# Side-chain substitutions in a minibinder against a Sarumanvirus glycosylhydrolase

The target was a family 32 glycosylhydrolase from Sarumanvirus, possibly a single domain of it: MRYHPKPHMKFQQGRWTVRGTCGMQQRPRTTVHRTLDGAIGRVHAMLSANRMVRHPGTGCPRTAAQIREKPHFRPWAGRVQQLDGSYEWETGYEIFYLLGNQSRVRRNFHSTLVEVRRHLMQIETYNARRENERQGNRAVGR

The starting design was an 87-residue minibinder: DDERRELERNLRDVLRELKRRLRMSDDEAREVLRKIILQMIRERGDGDDNEVMIKIPKDGRDIHIFVPRSRRAREILRDIYRRLFGR

Here is the predicted structure of the unmutated complex.
């Protein structure tokens, strides 16, 4: 297994840069990205090429109380099975969240930060609606 | 016991996701669920992985589900498959 230092990402002069080595590349390379999403995508591609990031089947690394305070997401890379039984390598983000007052931490995966943000917005909207319903019920019942 | 209940809950969540997020009909979602369960039953895990991620594409959209991998899970899934889809 070839050693690769963790990629380095920084924001400078209005641009995101990502520097590092990956896969069979022996020389560090620097890529420039106009958006944070682009830079994170590059970092994730490099991590995927260098080493599969795998989490045990235990689920969320946070407690339910921590997830209730703030949803969690993290980079994920690994083999993904297709419906025909074949495997493809994919990179993206695991997301952990709670719906309303439920105690069951839910888990999902998205290939892009755009989809992560969209899903987090949907969760926030749902949770806000449920909270407004609870507050409205308390106000009516006194 | 607990593992069976959790698997059944996960499968119900998958079915709900197929209908809601991918806008599948009941019949379409049921057929996809059947294929998922068959994949989980047929997959022999050579590694130490306790989990498999399965991608379900539909009309340019994908959903991903995490499914447990174990001998016990496959036994439970065979029972569930017969009950839901068997003759």
């Amino acid at each position: 297994m070839r050693y690769h230092p963790k990629p380095h990402m920084k924001f400078q002069q209005g641009r995101w840069t990502v520097r590092g080595t990956c896969g069979m590349q022996q020389r560090p390379r620097t890529t420039v990205h106009r958006t944070l999403d682009g830079a994170i995508g590059r970092v994730h591609a490099m991590l995927s090429a260098n080493r599969m990031v795998r989490h045990p089947g235990t689920g969320c690394p946070r407690t339910a109380a921590q997830i209730r305070e703030k949803p969690h997401f993290r980079p994920w890379a690994g083999r993904v099975q297709q419906l025909d039984g074949s495997y493809e390598w994919e990179t993206g983000y695991e997301i952990f969240y709670l719906l309303g007052n439920q105690s069951r931490v839910r888990r999902n995966f998205h290939s892009t930060l755009v989809e992560v943000r969209r899903h987090l917005m949907q969760i926030e909207t749902y949770n806000a609606r449920r909270e407004n319903e609870r507050q409205g019920n308390r106000a009516v019942g006194r | 016991d607990d593992e069976r209940r959790e698997l059944e809950r996960n499968l119900r969540d998958v079915l709900r996701e197929l209908k809601r997020r991918l806008r599948m009909s009941d019949d379409e979602a049921r057929e996809v669920l059947r294929k998922i369960i068959l994949q989980m039953i047929r997959e022999r895990g050579d590694g130490d992985d306790n989990e498999v991620m399965i991608k379900i594409p539909k009309d340019g959209r994908d959903i991903h589900i995490f499914v447990p991998r174990s001998r016990r899970a496959r036994e439970i899934l065979r029972d569930i498959y017969r009950r839901l889809f068997g003759r």

The site combined basic, nonpolar and acidic patches. The binder's first helix faced target R104 and R106, while its first strand paired with the backbone of target Q81. Side chains from both binder strands lay against target W76, V80, F109 and E90. The structures and the effect of each sequence change were inferred by computation, and none was measured.

## 1. Positions 6, 50 and 55

The first mutant changed E to Q at position 6, N to A at 50 and K to E at 55. E6 had formed a salt bridge with target R104, and N50 had grazed target G57. K55 had paired with the target's Q81 backbone and formed a salt bridge with its E90.

The predicted result was a large loss of binding, with no reliable pose. An acid beside target E90 may have been repelled, but no substitution was isolated.

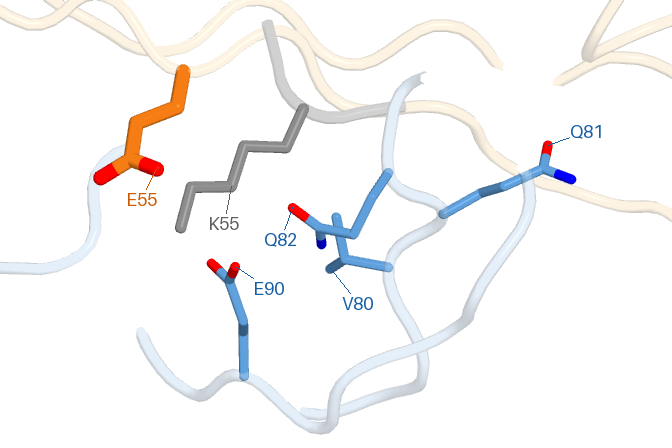
K to E at position 55, laid onto the earlier pose near target Q81 and E90, with the old side chain gray, the new one orange and target residues blue. Here and below, any dashes link polar atoms that lie close in one sampled model; only those that persist from model to model count as bonds in the text.

## 2. Position 53

M was changed to A at position 53, in the first strand, where it had packed against target W76, V80 and F109 and paired with the Q81 backbone.

Affinity was estimated to be higher, and this mutant became the best design so far. A53 kept those contacts except F109, and binder Q39 gained a hydrogen bond to the target's Q82 backbone. Shedding a flexible side chain may have helped the strand settle.

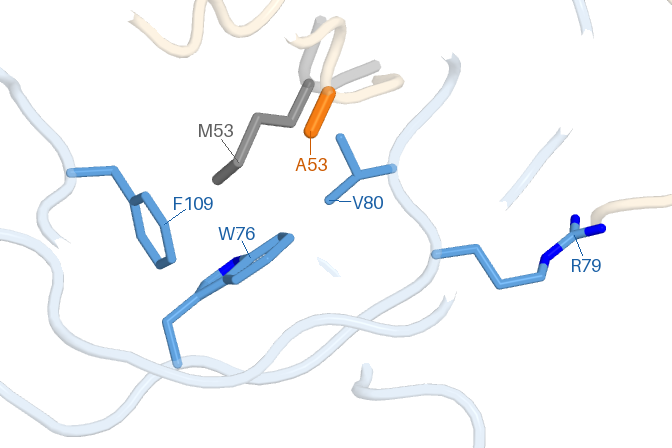
M to A at position 53, with target W76, R79, V80 and F109.

## 3. Positions 9, 10 and 50

This mutant changed R to E at position 9, N to L at 10 and N to G at 50. R9 had lain near the like-charged target R104, N10 had hydrogen-bonded to it, and N50 had brushed target T58.

The modelled association was stronger, and all three substitutions were carried forward. E9 lightly touched target R104, L10 made no consistent contact, and G50 grazed target A49. Relief of charge repulsion was a plausible cause, although the contributions could not be separated.

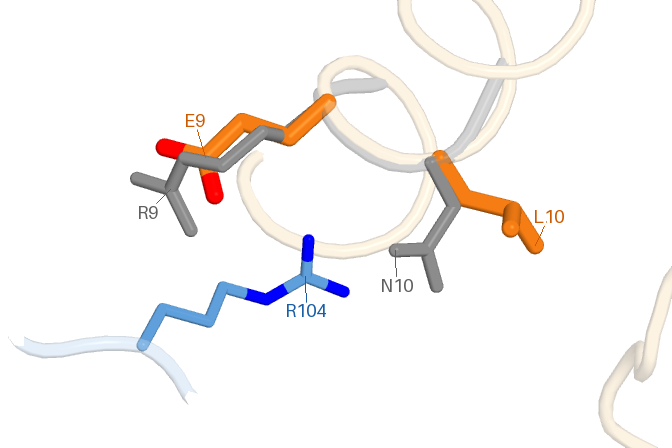
R to E at position 9 and N to L at 10 near target R104, with the old binder laid onto the new pose.

## 4. Position 55

K was changed to I at position 55, where it had paired with the target's Q81 backbone and formed a salt bridge with its E90.

With this substitution, the binder was predicted to bind far more loosely, and no dependable pose emerged. Isoleucine suits a strand but cannot pair with an acid, so the missing charge probably mattered.

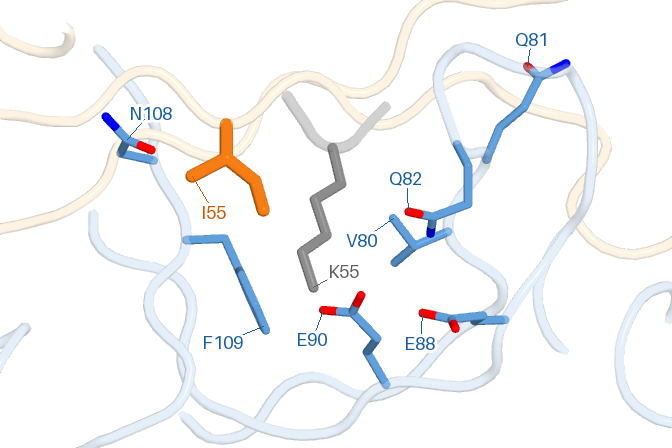
K to I at position 55, laid onto the earlier pose near target Q81, E88 and E90.

## 5. Position 67

V was changed to A at position 67, a second-strand residue with no consistent target contact.

Computed affinity went up, making this the best design so far. A67 only grazed target M52, but binder E51 now packed against target A49 and M52, and binder E17 gained a salt bridge with target R106. The benefit was probably indirect, through a small adjustment in fit.

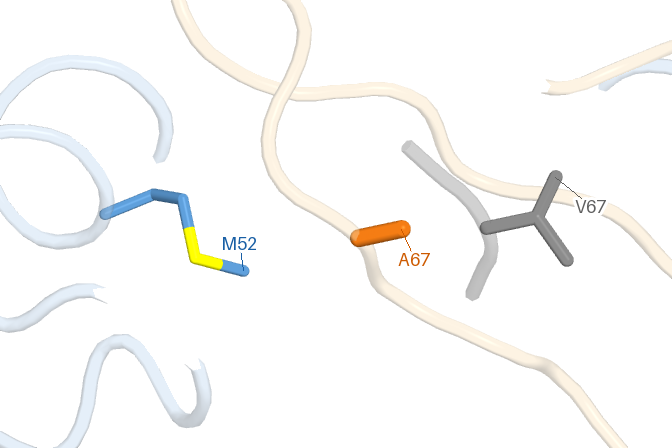
V to A at position 67, with target M52.

## 6. Position 55

K was changed to W at position 55. In the best design so far, this lysine formed salt bridges with both E88 and E90 of the target, alongside its backbone pairing with Q81.

The prediction was a large loss of binding, and the binder could not be placed reliably. A bulky, neutral ring was presumably no substitute for a positive charge between the acids.

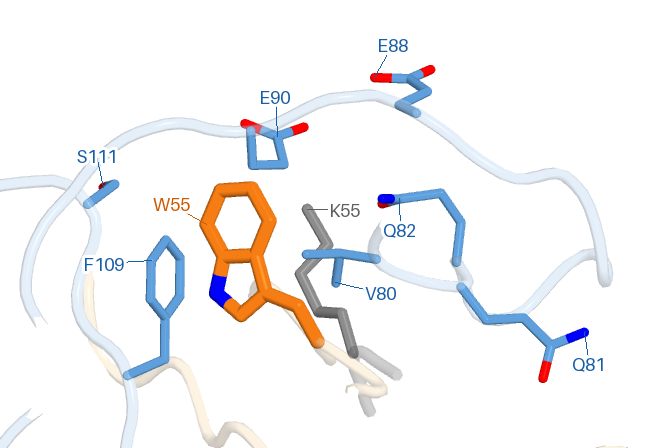
K to W at position 55, with target Q81, E88, E90 and F109.

## 7. Positions 50, 55 and 64

This mutant changed G to A at position 50, K to T at 55 and H to E at 64. G50 had lightly touched target residues including M24 and A49, and K55 had bridged target E88 and E90. H64 had packed against target V80 and F109 and hydrogen-bonded to E90 and N108.

Estimated affinity was far below that of the best design so far, with no trustworthy pose. Removing a positive charge and adding a negative one near target E90 was a likely cause, though the effects were confounded.

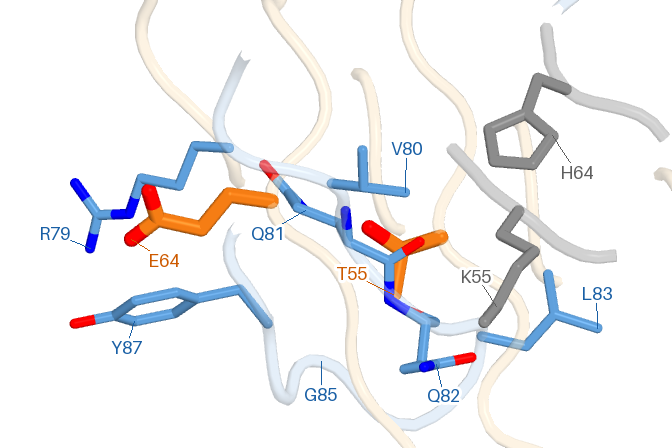
H to E at position 64 and K to T at 55, laid onto the earlier pose near target V80, Q81 and Q82.

## 8. Positions 6, 17 and 49

The substitutions were E to M at position 6, E to F at 17 and D to A at 49. E6 and E17 had formed salt bridges with target R104 and R106, respectively, while D49 had skimmed the target's C22 to Q25 loop and A49.

The modelled association was much weaker, and no pose was reliable. Stripping acids from the helix facing the arginines may have been responsible, but none was changed alone.

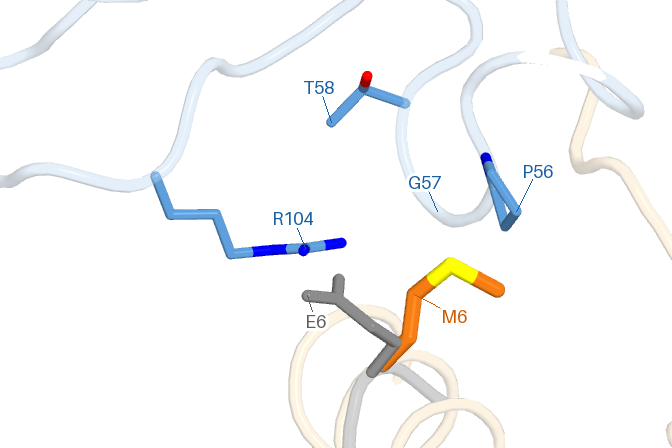
E to M at position 6, laid onto the earlier pose near target P56, G57, T58 and R104.

## 9. Position 66

F was changed to V at position 66, in the second strand, where it had packed against target W76, R107, N108 and F109.

The binder was then expected to hold the target far more loosely. V66 reached only R107 and N108, the pose shifted, and binder E17 lost its salt bridge with target R106. Valine was apparently too short to reach the target's aromatic rings.

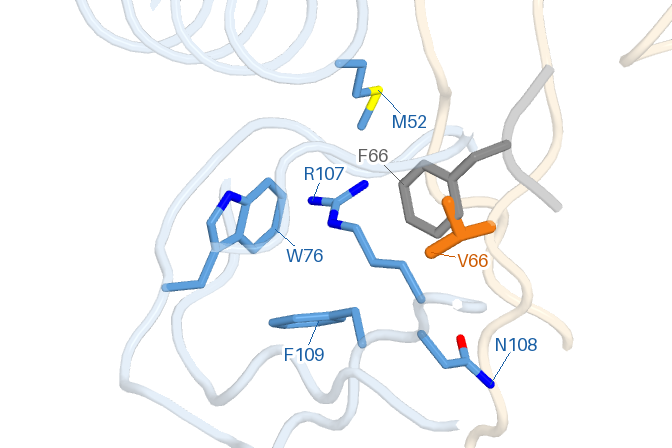
F to V at position 66, with target W76, R107, N108 and F109.

## 10. Position 51

E was changed to L at position 51, in the first strand. E51 had packed against target S48, A49 and M52, hydrogen-bonded to S48 and formed a salt bridge with R107.

Computed affinity fell sharply. L51 packed against target M52 and R107 in a shifted pose, without the polar bonds. Packing alone evidently could not replace the carboxylate.

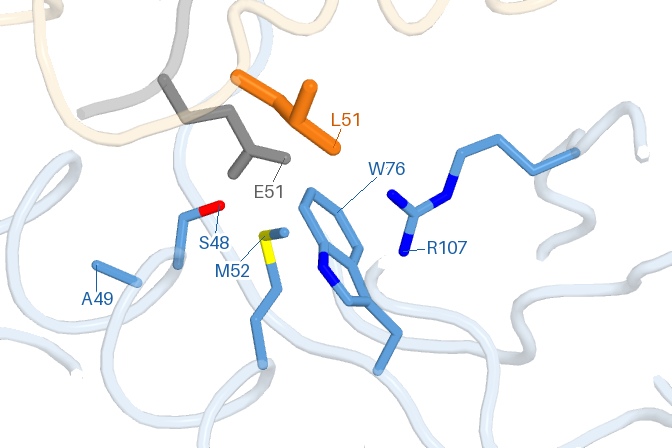
E to L at position 51, with target S48, A49, M52 and R107.

## 11. Positions 6, 13 and 48

This mutant changed E to W at position 6, D to S at 13 and D to L at 48. E6 had formed a salt bridge with target R104, and D13 with both R104 and R106. D48 had made backbone hydrogen bonds with target M24 and Q25.

A large loss of binding was predicted, without a credible pose. The helix again lost acids facing the arginines, although the loop substitution could also have contributed.

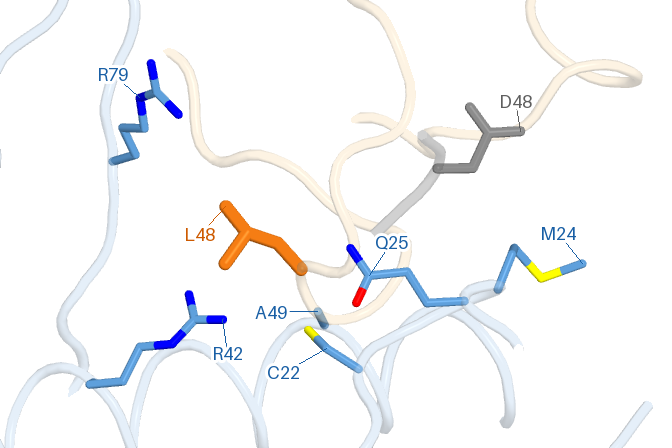
D to L at position 48, laid onto the earlier pose near target C22, M24 and Q25.

## 12. Position 53

A was changed to H at position 53, where it had packed against target W76 and V80 and paired with the Q81 backbone.

Estimated affinity was close to that of the best design so far, which was retained. H53 kept these contacts and reached target F109, but binder H64 lost its hydrogen bonds to target E90 and N108. Gains and losses may have cancelled, and small size was evidently not essential here.

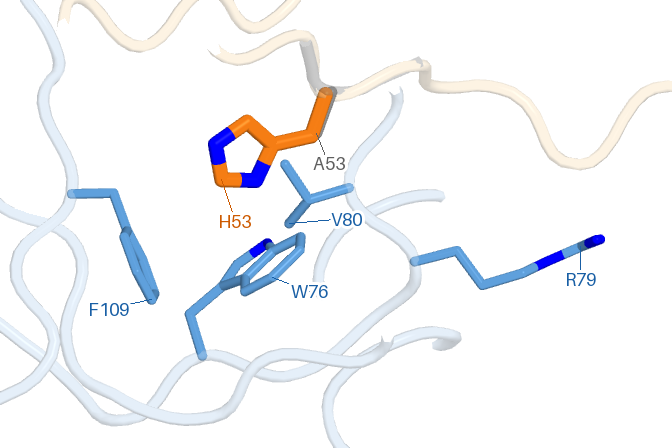
A to H at position 53, with target W76, R79, V80 and F109.

## 13. Position 55

K was changed to N at position 55, the residue that bridged target E88 and E90 and paired with the Q81 backbone.

The modelled association was far weaker. N55 preserved the backbone pairing and hydrogen-bonded to target Q82, but the salt bridges were gone. As with isoleucine and tryptophan, the absent charge was the simplest explanation.

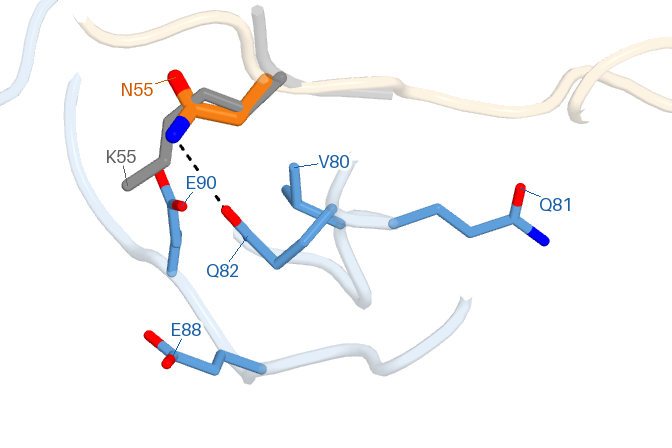
K to N at position 55, with target Q81, Q82, E88 and E90.

## 14. Position 10

L was changed to E at position 10, in the first helix, where it had only brushed target R104.

With this substitution, predicted binding became much looser. E10 also only brushed R104, while the pose shifted and binder E6 and E17 lost their salt bridges. The contacts at position 10 did not explain this, though crowding among the helix's acids was possible.

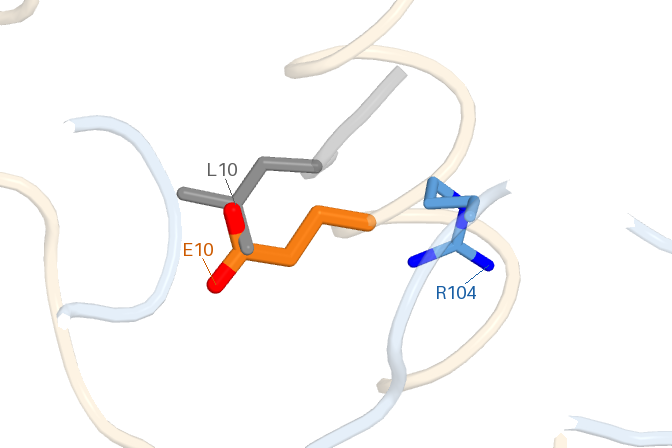
L to E at position 10, with target R104.

## 15. Position 13

D was changed to W at position 13, where it had formed salt bridges with target R104 and R106.

Computed affinity dropped steeply. In a shifted pose, W13 packed against target H119 and hydrogen-bonded to Q122, and binder E17 lost its bridge to target R106. The aspartate had probably held the helix against the arginines.

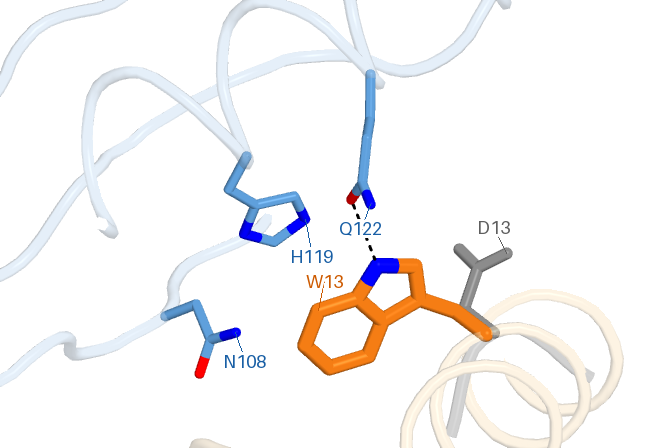
D to W at position 13 near target N108, H119 and Q122, with the old binder laid onto the new pose.

## 16. Position 51

E was changed to R at position 51, where it had bonded to target S48 and R107 and packed against A49 and M52.

The prediction was a large loss of binding, with no dependable pose. Like leucine, arginine removed the carboxylate, and it probably also repelled target R107.

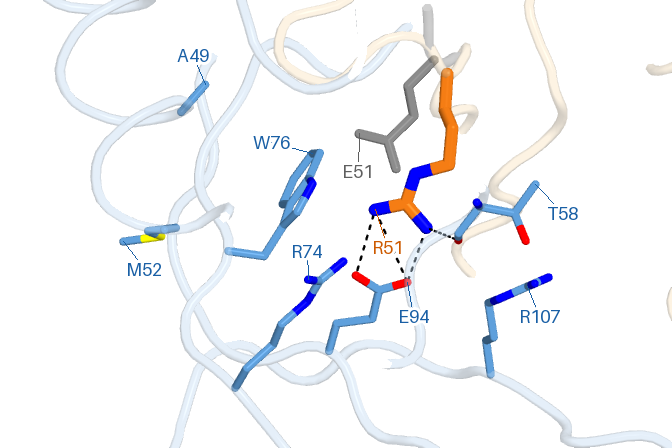
E to R at position 51, with target A49, M52, E94 and R107.

## 17. Positions 48, 53 and 66

This mutant changed D to E at position 48, A to K at 53 and F to L at 66. D48 had paired with the backbone of target M24 and Q25, A53 had packed against target W76 and V80, and F66 against target W76, F109, R107 and N108.

Estimated affinity was far below that of the best design so far. E48 made no consistent contact, and K53 gained a salt bridge with target E94 but lay near the like-charged R107. L66, like valine, missed the target's aromatic rings. Any of these could have contributed.

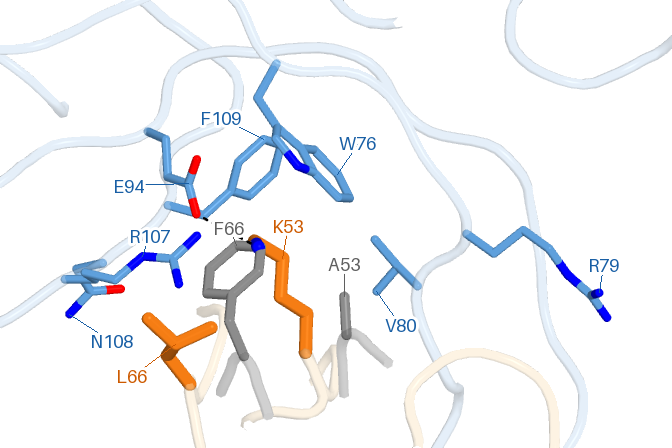
A to K at position 53 and F to L at 66, with target W76, E94, R107 and F109.

## The final design and what the target favored

The best design overall was mutant 5, which carried E9, L10, G50, A53 and A67. It had a confidently modelled interface and was predicted to bind far better than the starting design.

Its sequence was: DDERRELEELLRDVLRELKRRLRMSDDEAREVLRKIILQMIRERGDGDDGEVAIKIPKDGRDIHIFAPRSRRAREILRDIYRRLFGR

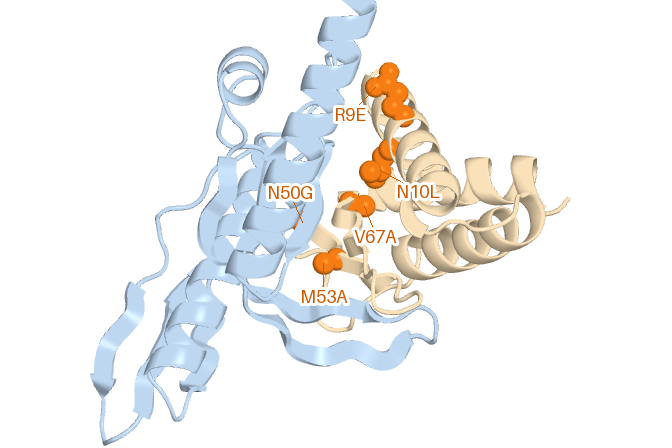
The final complex, with the target pale blue, the binder pale orange and the side chains that differ from the start as orange spheres.

The predictions favored a binder that paired its first strand with the target's Q81 backbone and matched the surrounding charges. Binder K55 supplied a positive charge for target E88 and E90, E51 a carboxylate for target S48 and R107, and D13 a carboxylate for target R104 and R106. F66 provided an aromatic ring against target W76 and F109. Binder E6, E17, D48 and H64 also made interface contacts, but were only changed in combination, so their individual importance remained uncertain.

Alanine was favored over methionine at position 53, where histidine did about as well, and over valine at 67. The predictions argued against removing the charge at 55, replacing the acids at 13 or 51, shrinking the side chain at 66, or adding an acid at 10, despite the nearby target arginine.